# Substitutions in a nanobody against a Sporolactobacillus DUF5348 protein

The surface that this nanobody covered on its target, a DUF5348 domain-containing protein from Sporolactobacillus, consisted mostly of beta strands, with adjoining loops and the chain ends. It mixed hydrophobic side chains and glycines with acidic and other polar groups.

Target sequence: MNTPDEMYYNPERDRWTVDYQGHPCELHCGIGFDLIVGYYYLNCTLEFGNCWYVFTEGVRFNLNKKQRYQVIL

Starting nanobody (VHH) sequence: EVQLLESGGGEVQPGGSLRLSCAASGFTSRIPRMSWYRQAPGKQREWVSVIRASGRTSYAESVKGRFTISRDNAKNTLYLQMSSLRAEDTAVYYCAKLSFSPGDAYAYWGQGTLVTVKP

In silico complex, binder last:
């Protein structure tokens, strides 16, 4: 079973980043992953419009640049 | 060089079935996540289904019970079995896979295969 990775915002690069297998890895728009919220695994796509958000099942969820998120790539 | 090649699209009557294939080649890492998306003319691309590295699958509500995603890891091929097709399923279908390079993760997309369900 895959363990979650931590996704965080890098303000110097204006990019969301995951530490994947010991290396920082910048995520590009269109990438899909599971976002863990409480007990839920949401199938999400990373997007950018007026702000960073994920798109999940027709709903836009804005990302908080100060929040670290648990994801499964 | 990495490639995704979709095939199996075509014209079908309502209630019919099609099986889409996506052949993946040139990937050096194990394939952790593969997905199907679709885009109808004039609409935003929408997620259809995913199979994860664990083998766990999920489906958009609009296709649950009608579509089945599967994968043959030995052949590096992703499948979408579509049944009970409806006019609203008409779209170009794309497969997508994670691609990693040093410092970056991308969604790599195929060129798509057209599915047309006649009215």
């Amino acid at each position: 079973m895959n363990t979650p990775d931590e996704m965080y915002y890098n303000p110097e690069r204006d990019r969301w980043t995951v530490d994947y297998q010991g290396h920082p890895c910048e995520l590009h728009c269109g990438i899909g992953f599971d976002l863990i919220v409480g007990y839920y695994y949401l199938n999400c796509t990373l997007e950018f419009g007026n702000c960073w958000y994920v798109f999940t099942e027709g709903v836009r969820f804005n990302l908080n640049k100060k929040q670290r998120y648990q994801v499964i790539l | 060089e990495v490639q995704l090649l979709e095939s199996g699209g075509g014209e079908v009557q309502p209630g019919g079935s099609l099986r889409l294939s996506c052949a993946a080649s040139g990937f050096t890492s194990r394939i952790p996540r593969m997905s199907w998306y679709r885009q109808a003319p004039g609409k935003q691309r929408e997620w259809v289904s995913v199979i994860r590295a664990s083998g766990r699958t999920s489906y958009a509500e609009s296709v649950k019970g009608r579509f089945t995603i599967s994968r043959d890891n030995a052949k590096n091929t992703l499948y979408l079995q579509m049944s009970s097709l409806r006019a609203e399923d008409t779209a170009v279908y794309y497969c997508a896979k994670l691609s990693f390079s040093p410092g970056d993760a991308y969604a790599y997309w195929g060129q798509g295969t057209l599915v047309t369900v006649k009215p």

All structures and binding effects described here were predicted by computation, and none was measured at the bench. Residues are numbered sequentially along each chain, not by an antibody scheme.

In the starting model, the binder's Arg33 (CDR1) and Arg52 (CDR2) formed salt bridges with target Asp34, while framework Tyr37 and Trp47 met target Thr45 and Asn43. CDR3 laid Leu98 and Phe100 on hydrophobic target residues and hydrogen-bonded through its backbone to target Glu26 and His28.

## 1. P32E/R33S/R52Q

The first variant, P32E/R33S/R52Q, ranked far lower than the starting design. Binder Pro32 in CDR1 had made no lasting contact, but both arginines had paired with target Asp34. Arg33 had also rested against target Gly32 and Phe33 and hydrogen-bonded to Asn43 and the Ile72 backbone.

The variant could not be placed reliably on the target. Removing positive charges and adding a negative one near an aspartate probably worked against it, although the substitutions could not be judged separately. The starting design was retained.

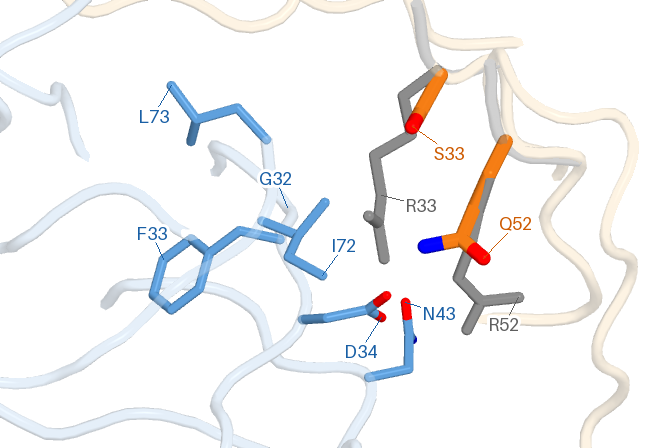
R33S and R52Q, overlaid on the earlier design's pose near target Phe33, Asp34 and Asn43, with old side chains gray, new ones orange and target residues blue. The close-ups each come from a single predicted structure, whose polar contacts are dashed; only those that persist from model to model count as bonds in the text.

## 2. S54D/R56S

In CDR2, S54D/R56S was predicted to boost binding. Binder Ser54 had no persistent partner, whereas Asp54 lay against target Met1 and Asn2 and hydrogen-bonded to the Asn2 backbone. Binder Arg56 had only grazed target Tyr41, and Ser56 made no regular contact. Elsewhere, binder Arg33 lost its hydrogen bond to target Asn43.

Aspartate readily accepts hydrogen bonds from backbone amides, which may have suited the target's N-terminal segment, but either substitution could have contributed. Both were carried forward.

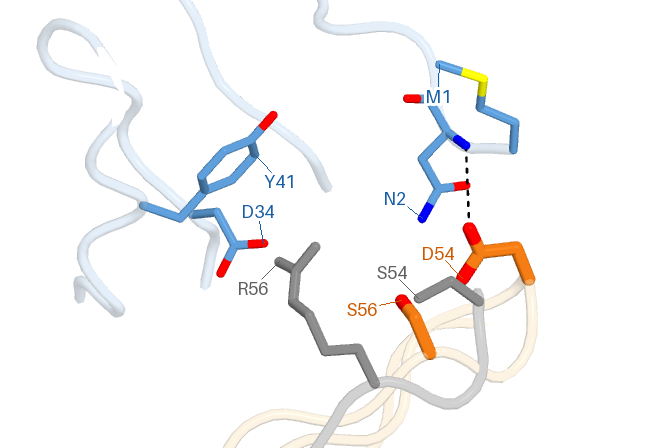
S54D and R56S, shown with target Met1, Asn2, Asp34 and Tyr41.

## 3. R33A

R33A came out far behind the best design so far in the prediction. Binder Arg33 had lain across target Gly32, Phe33 and Leu73 while pairing with Asp34 and hydrogen-bonding to the Ile72 backbone. With alanine, no dependable bound arrangement emerged.

This single substitution isolated the importance of the CDR1 arginine. A methyl group offers neither its reach nor its charged, hydrogen-bonding tip, which likely explained the loss. Arg33 stayed.

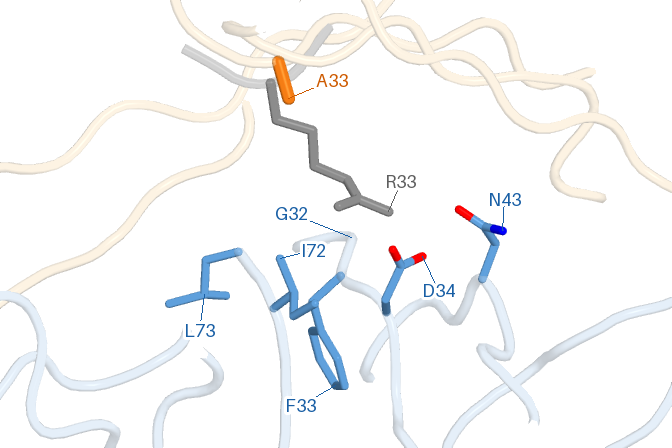
R33A beside target Gly32, Phe33, Asp34, Ile72 and Leu73.

## 4. L98F

The CDR3 substitution L98F was predicted to be neutral. Binder Leu98 had contacted target Ile31 and Leu73; phenylalanine kept Ile31 and met Gly32 in place of Leu73.

Other binder residues adjusted. Arg30 gained a hydrogen bond to target Tyr20, and Phe100 and Pro102 reached target Ile31 and His23, respectively. Meanwhile, target His28 lost its packing with binder Asp104 and its backbone hydrogen bond with Ala105. The larger ring seemed to trade contacts without net benefit, and Leu98 was kept.

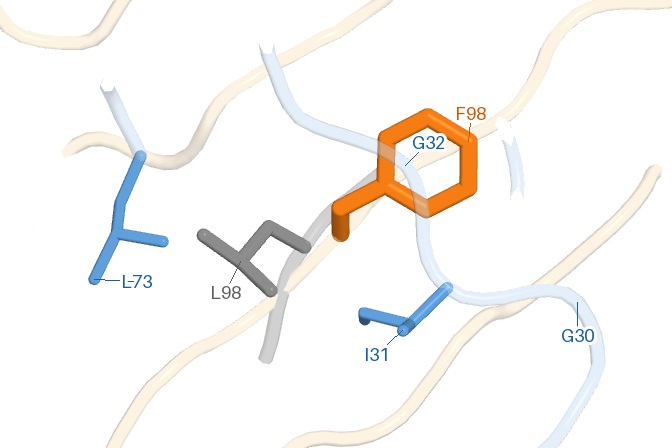
L98F with target Gly30, Ile31, Gly32 and Leu73.

## 5. R52L/D54Y

R52L/D54Y was predicted to diminish binding sharply. Binder Leu52 could not reproduce the arginine's salt bridge and merely brushed target Asn2, Asp34 and Ile72. Binder Tyr54 still lay against target Met1 and Asn2, but without the aspartate's hydrogen bond to the backbone.

More hydrophobic side chains thus appeared to be a poor exchange for the polar interactions of CDR2, although each one's share of the loss was unresolved. Neither was adopted.

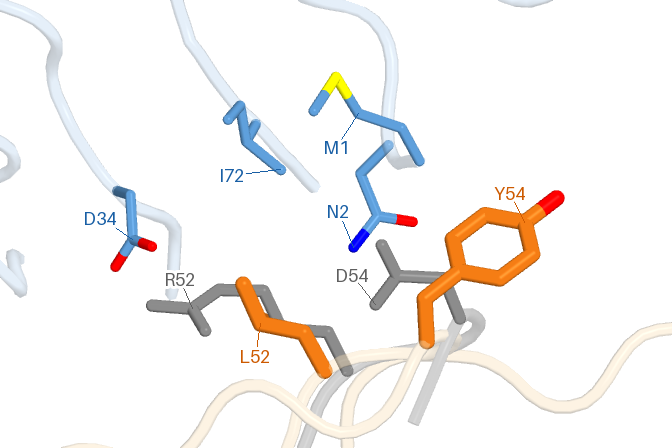
R52L and D54Y near target Met1, Asn2, Asp34 and Ile72.

## 6. V50Q

With V50Q, the nanobody ranked far lower than the best design so far. Binder Val50, at the start of CDR2, had made only glancing contact with target Asn43, and the glutamine variant had no trustworthy placement.

So marginal a contact did not explain so large an effect. One possibility was that a longer, polar side chain disturbed the packing of nearby binder residues such as Arg33 and Trp47. Valine was retained.

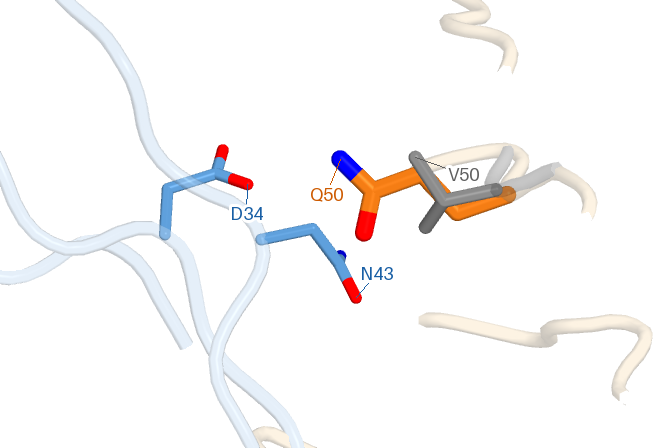
V50Q superimposed on the earlier design's pose, with target Asp34 and Asn43.

## 7. R33N/D54V

The pair R33N/D54V was predicted to be strongly deleterious. Binder Arg33 had engaged target Asp34 and its surroundings, and Asp54 had met target Met1 and Asn2. The new complex was too uncertain for contacts to be assigned.

Asparagine is short and uncharged, and a valine side chain cannot form hydrogen bonds. Given the R33A result, losing the arginine may have been sufficient, so little could be concluded about valine. The variant was set aside.

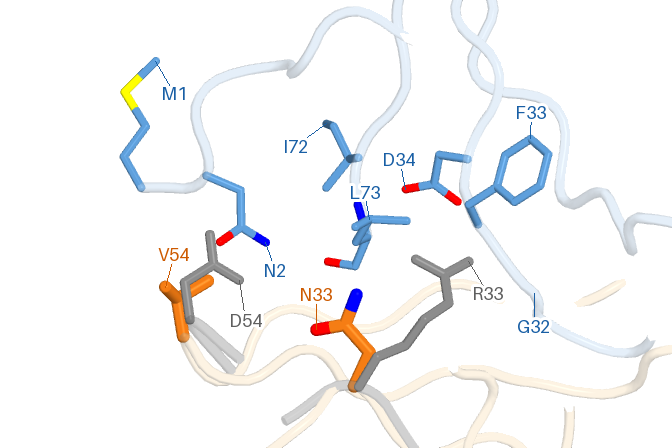
R33N and D54V laid onto the earlier design's pose, near target Met1, Asn2, Phe33 and Asp34.

## 8. A107M

A107M, in CDR3, ranked about level with the best design so far. Binder Ala107 had skimmed target Gly30 and Ile31, and methionine settled more fully against Ile31. The site evidently had room for a longer side chain, though the cost of ordering a flexible methionine may have offset the added contact. The substitution was not carried forward.

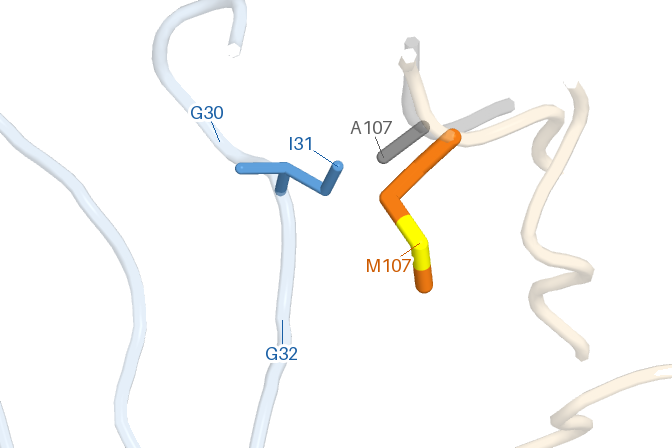
A107M next to target Gly30, Ile31 and Gly32.

## 9. R52K

R52K came out behind in the prediction. Binder Lys52 preserved the salt bridge with target Asp34, but nearby binder Asp54 lost both its packing against target Asn2 and its hydrogen bond to that residue's backbone.

Positive charge alone therefore seemed insufficient here. Arginine's flat guanidinium group may have held CDR2 in a geometry that lysine's compact amine did not reproduce. Arg52 remained.

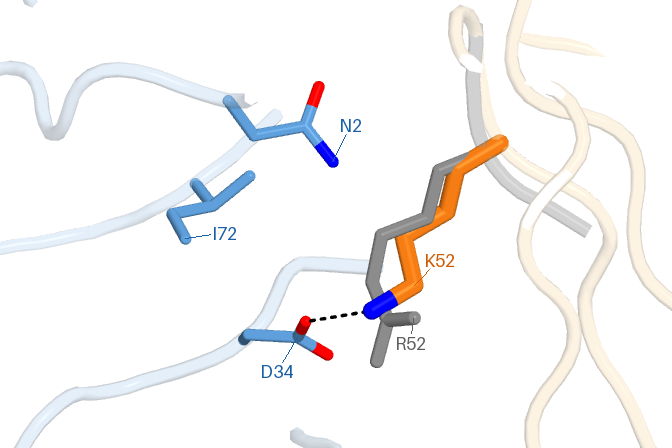
R52K with target Asn2, Asp34 and Ile72.

## 10. I31G

The CDR1 substitution I31G was predicted to be beneficial. Neither isoleucine nor glycine at binder position 31 touched the target consistently, so direct contacts offered no explanation. Glycine permits backbone angles that a branched residue disfavors, and it might have eased the loop leading into binder Arg33. This variant became the best design so far.

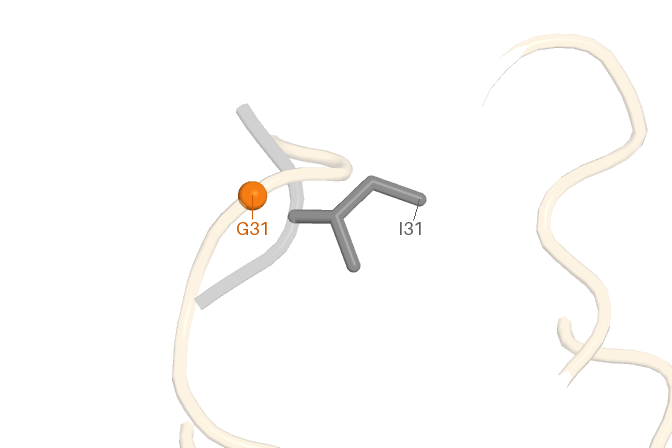
I31G in the binder, with no target residue near enough to be drawn.

## 11. F100V

F100V left predicted binding essentially unchanged. Binder Phe100 in CDR3 had spanned target Tyr20, Cys25 and Leu73, whereas valine reached only Tyr20. A smaller hydrophobic residue apparently sufficed, suggesting that the ring's further contacts contributed little. With no advantage to the change, Phe100 was kept.

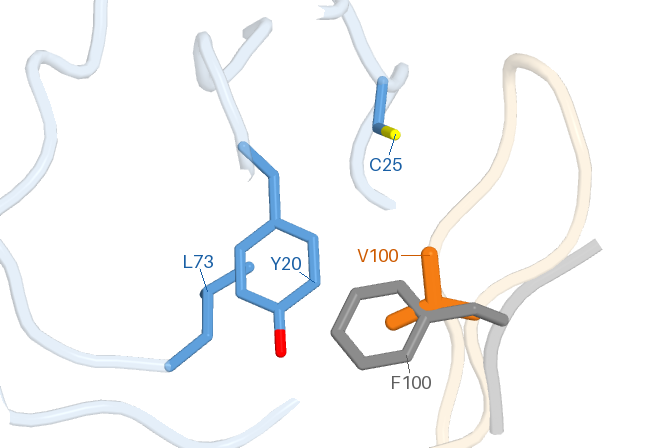
F100V alongside target Tyr20, Cys25 and Leu73.

## 12. R33K/D54K/F100G

The triple substitution R33K/D54K/F100G ranked far lower. Beforehand, binder Arg33 had paired with target Asp34, binder Asp54 had hydrogen-bonded to target Asn2, and binder Phe100 had covered the patch around target Tyr20. Afterward, the prediction did not settle on a credible complex.

Lysine kept the charge at position 33 but lacked arginine's hydrogen-bonding geometry. The charge at 54 was also reversed and the side chain at 100 removed, so any of these changes could have mattered. None was retained.

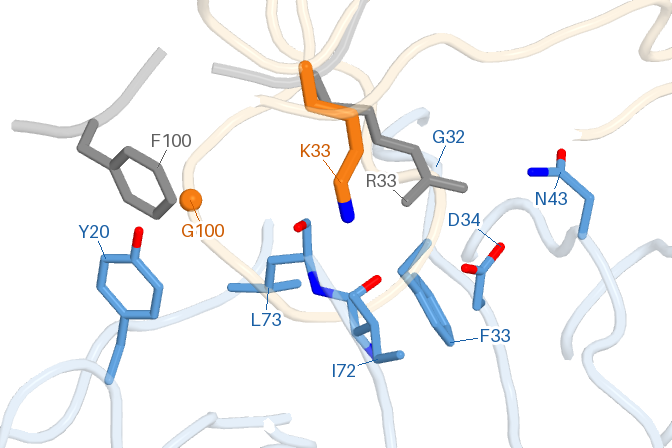
R33K and F100G overlaid on the earlier design's pose, with target Tyr20, Phe33, Asp34 and Leu73.

## 13. A107N

A107N came out ahead of the best design so far in the prediction. In that design, binder Ala107 had rested on target Ile31. Asparagine kept this contact, extended it to target Gly30 and hydrogen-bonded to the Gly30 backbone.

Glycine leaves its backbone accessible, which suits a short amide partner. The new hydrogen bond may explain why asparagine helped where methionine had not, although the two were tested in slightly different backgrounds. Asn107 was carried forward.

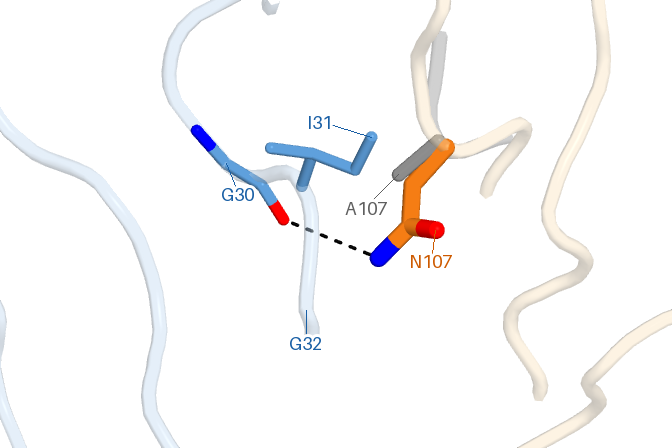
A107N beside target Gly30, Ile31 and Gly32.

## 14. R33Y/F100M

A large drop in binding was predicted for R33Y/F100M. Binder Tyr33 leaned on target Leu73 and hydrogen-bonded to its backbone, but the arginine's interactions with target Gly32, Phe33, Asp34 and Ile72 were gone. Binder Met100 kept the phenylalanine's contacts with target Tyr20 and Leu73 and added Cys25.

The wider interface shifted as well. Binder Tyr37 gained hydrogen bonds to the target backbone at Gly30 and Gly32, while binder Trp47 lost its hydrogen bond to target Asn43, and binder Leu98 and Asn107 lost some packing. In light of R33A, the missing arginine was the likelier cause. The variant was dropped.

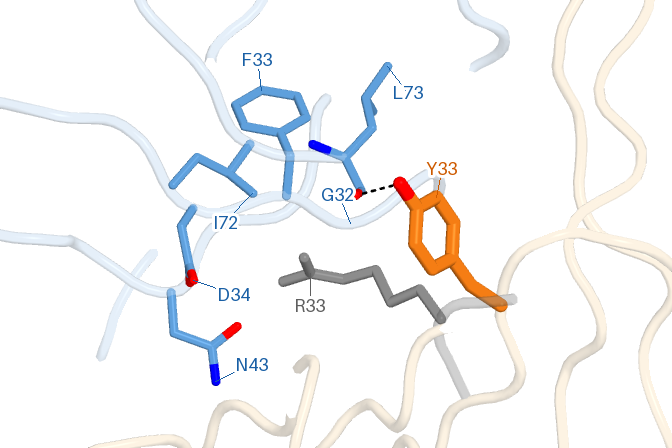
R33Y near target Gly32, Phe33, Asp34, Ile72 and Leu73.

## 15. S56R

S56R, which restored the starting residue in CDR2, ranked lower. Binder Ser56 had been at the fringe of target Asn2, and arginine made only faint contact with target Asn2, Asp34 and Ile72, forming no salt bridge.

These contacts did not account for the result, though another positive charge beside binder Arg52 may have been unfavorable. The reversal suggested that R56S had contributed to the gain in variant 2. Ser56 stayed.

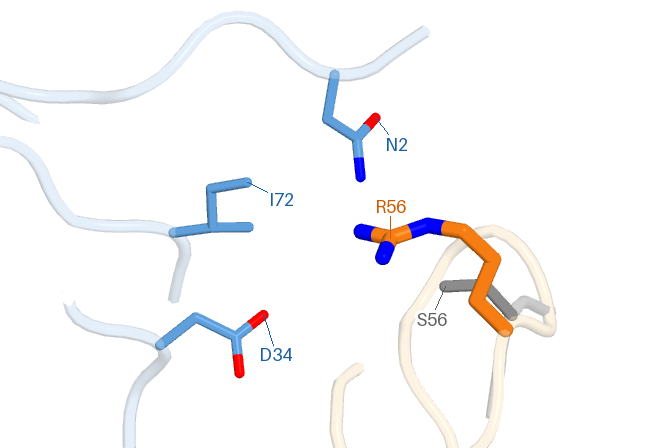
S56R with target Asn2, Asp34 and Ile72.

## 16. R30S/A53T/N107F

Together, R30S/A53T/N107F were predicted to boost binding. Binder position 30 in CDR1 had no stable contact before or after, and Thr53 in CDR2 just reached target Asn2. Binder Phe107 gave up the asparagine's hydrogen bond to target Gly30 and lay over Ile31 and Gly32. Binder Phe100 lost contact with target Leu73.

An aromatic ring can sit flat against a glycine-containing strand, making Phe107 a plausible contributor, but its effect was not isolated. All three substitutions were kept.

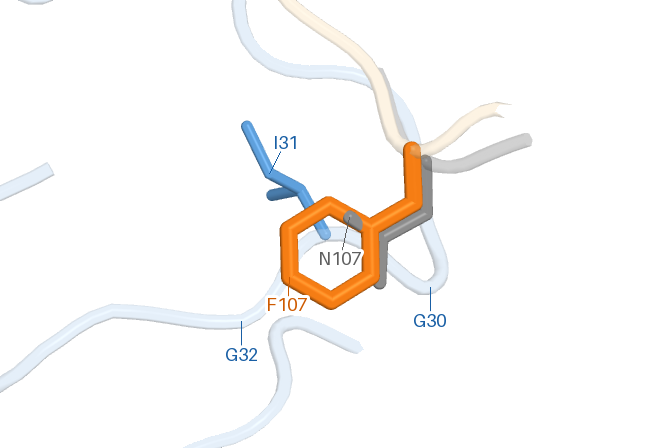
N107F against target Gly30, Ile31 and Gly32.

## The final design and what the target favors

Variant 16 was the best design overall and ranked far higher than the start, from which it differed by R30S/I31G/A53T/S54D/R56S/A107F. Its interface was predicted with confidence.

Final sequence: EVQLLESGGGEVQPGGSLRLSCAASGFTSSGPRMSWYRQAPGKQREWVSVIRTDGSTSYAESVKGRFTISRDNAKNTLYLQMSSLRAEDTAVYYCAKLSFSPGDAYFYWGQGTLVTVKP

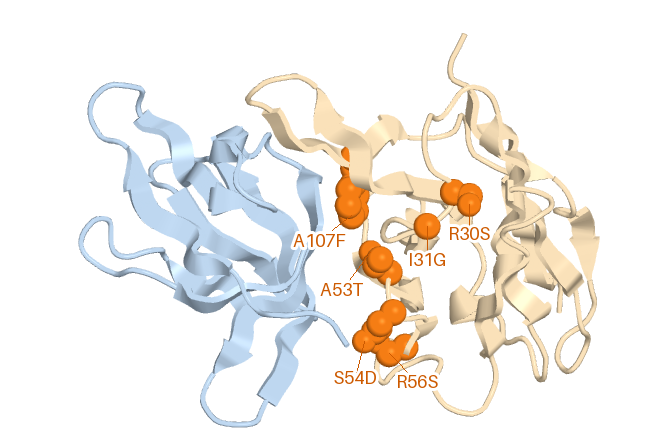
The whole final complex, with the target pale blue, the binder pale orange and the side chains that differ from the start as orange spheres.

Above all, the predictions favored arginines at binder positions 33 and 52, both paired with target Asp34. Every variant lacking Arg33 fell far behind, and even lysine ranked lower at 52. Around this core, they favored Gly31, Ser56 and an Asp54 facing the target's N-terminus, although position 54 was never changed alone.

In CDR3, the favored design kept backbone hydrogen bonds from Gly103 and Ala105 to target Glu26 and His28, along with hydrophobic residues at 98 and 100, where size was flexible. At binder position 107, the target strand from Gly30 to Gly32 suited a hydrogen-bonding asparagine or, in combination with other substitutions, phenylalanine. The predictions argued against replacing either core arginine, exchanging Val50 for glutamine, or returning arginine to position 56.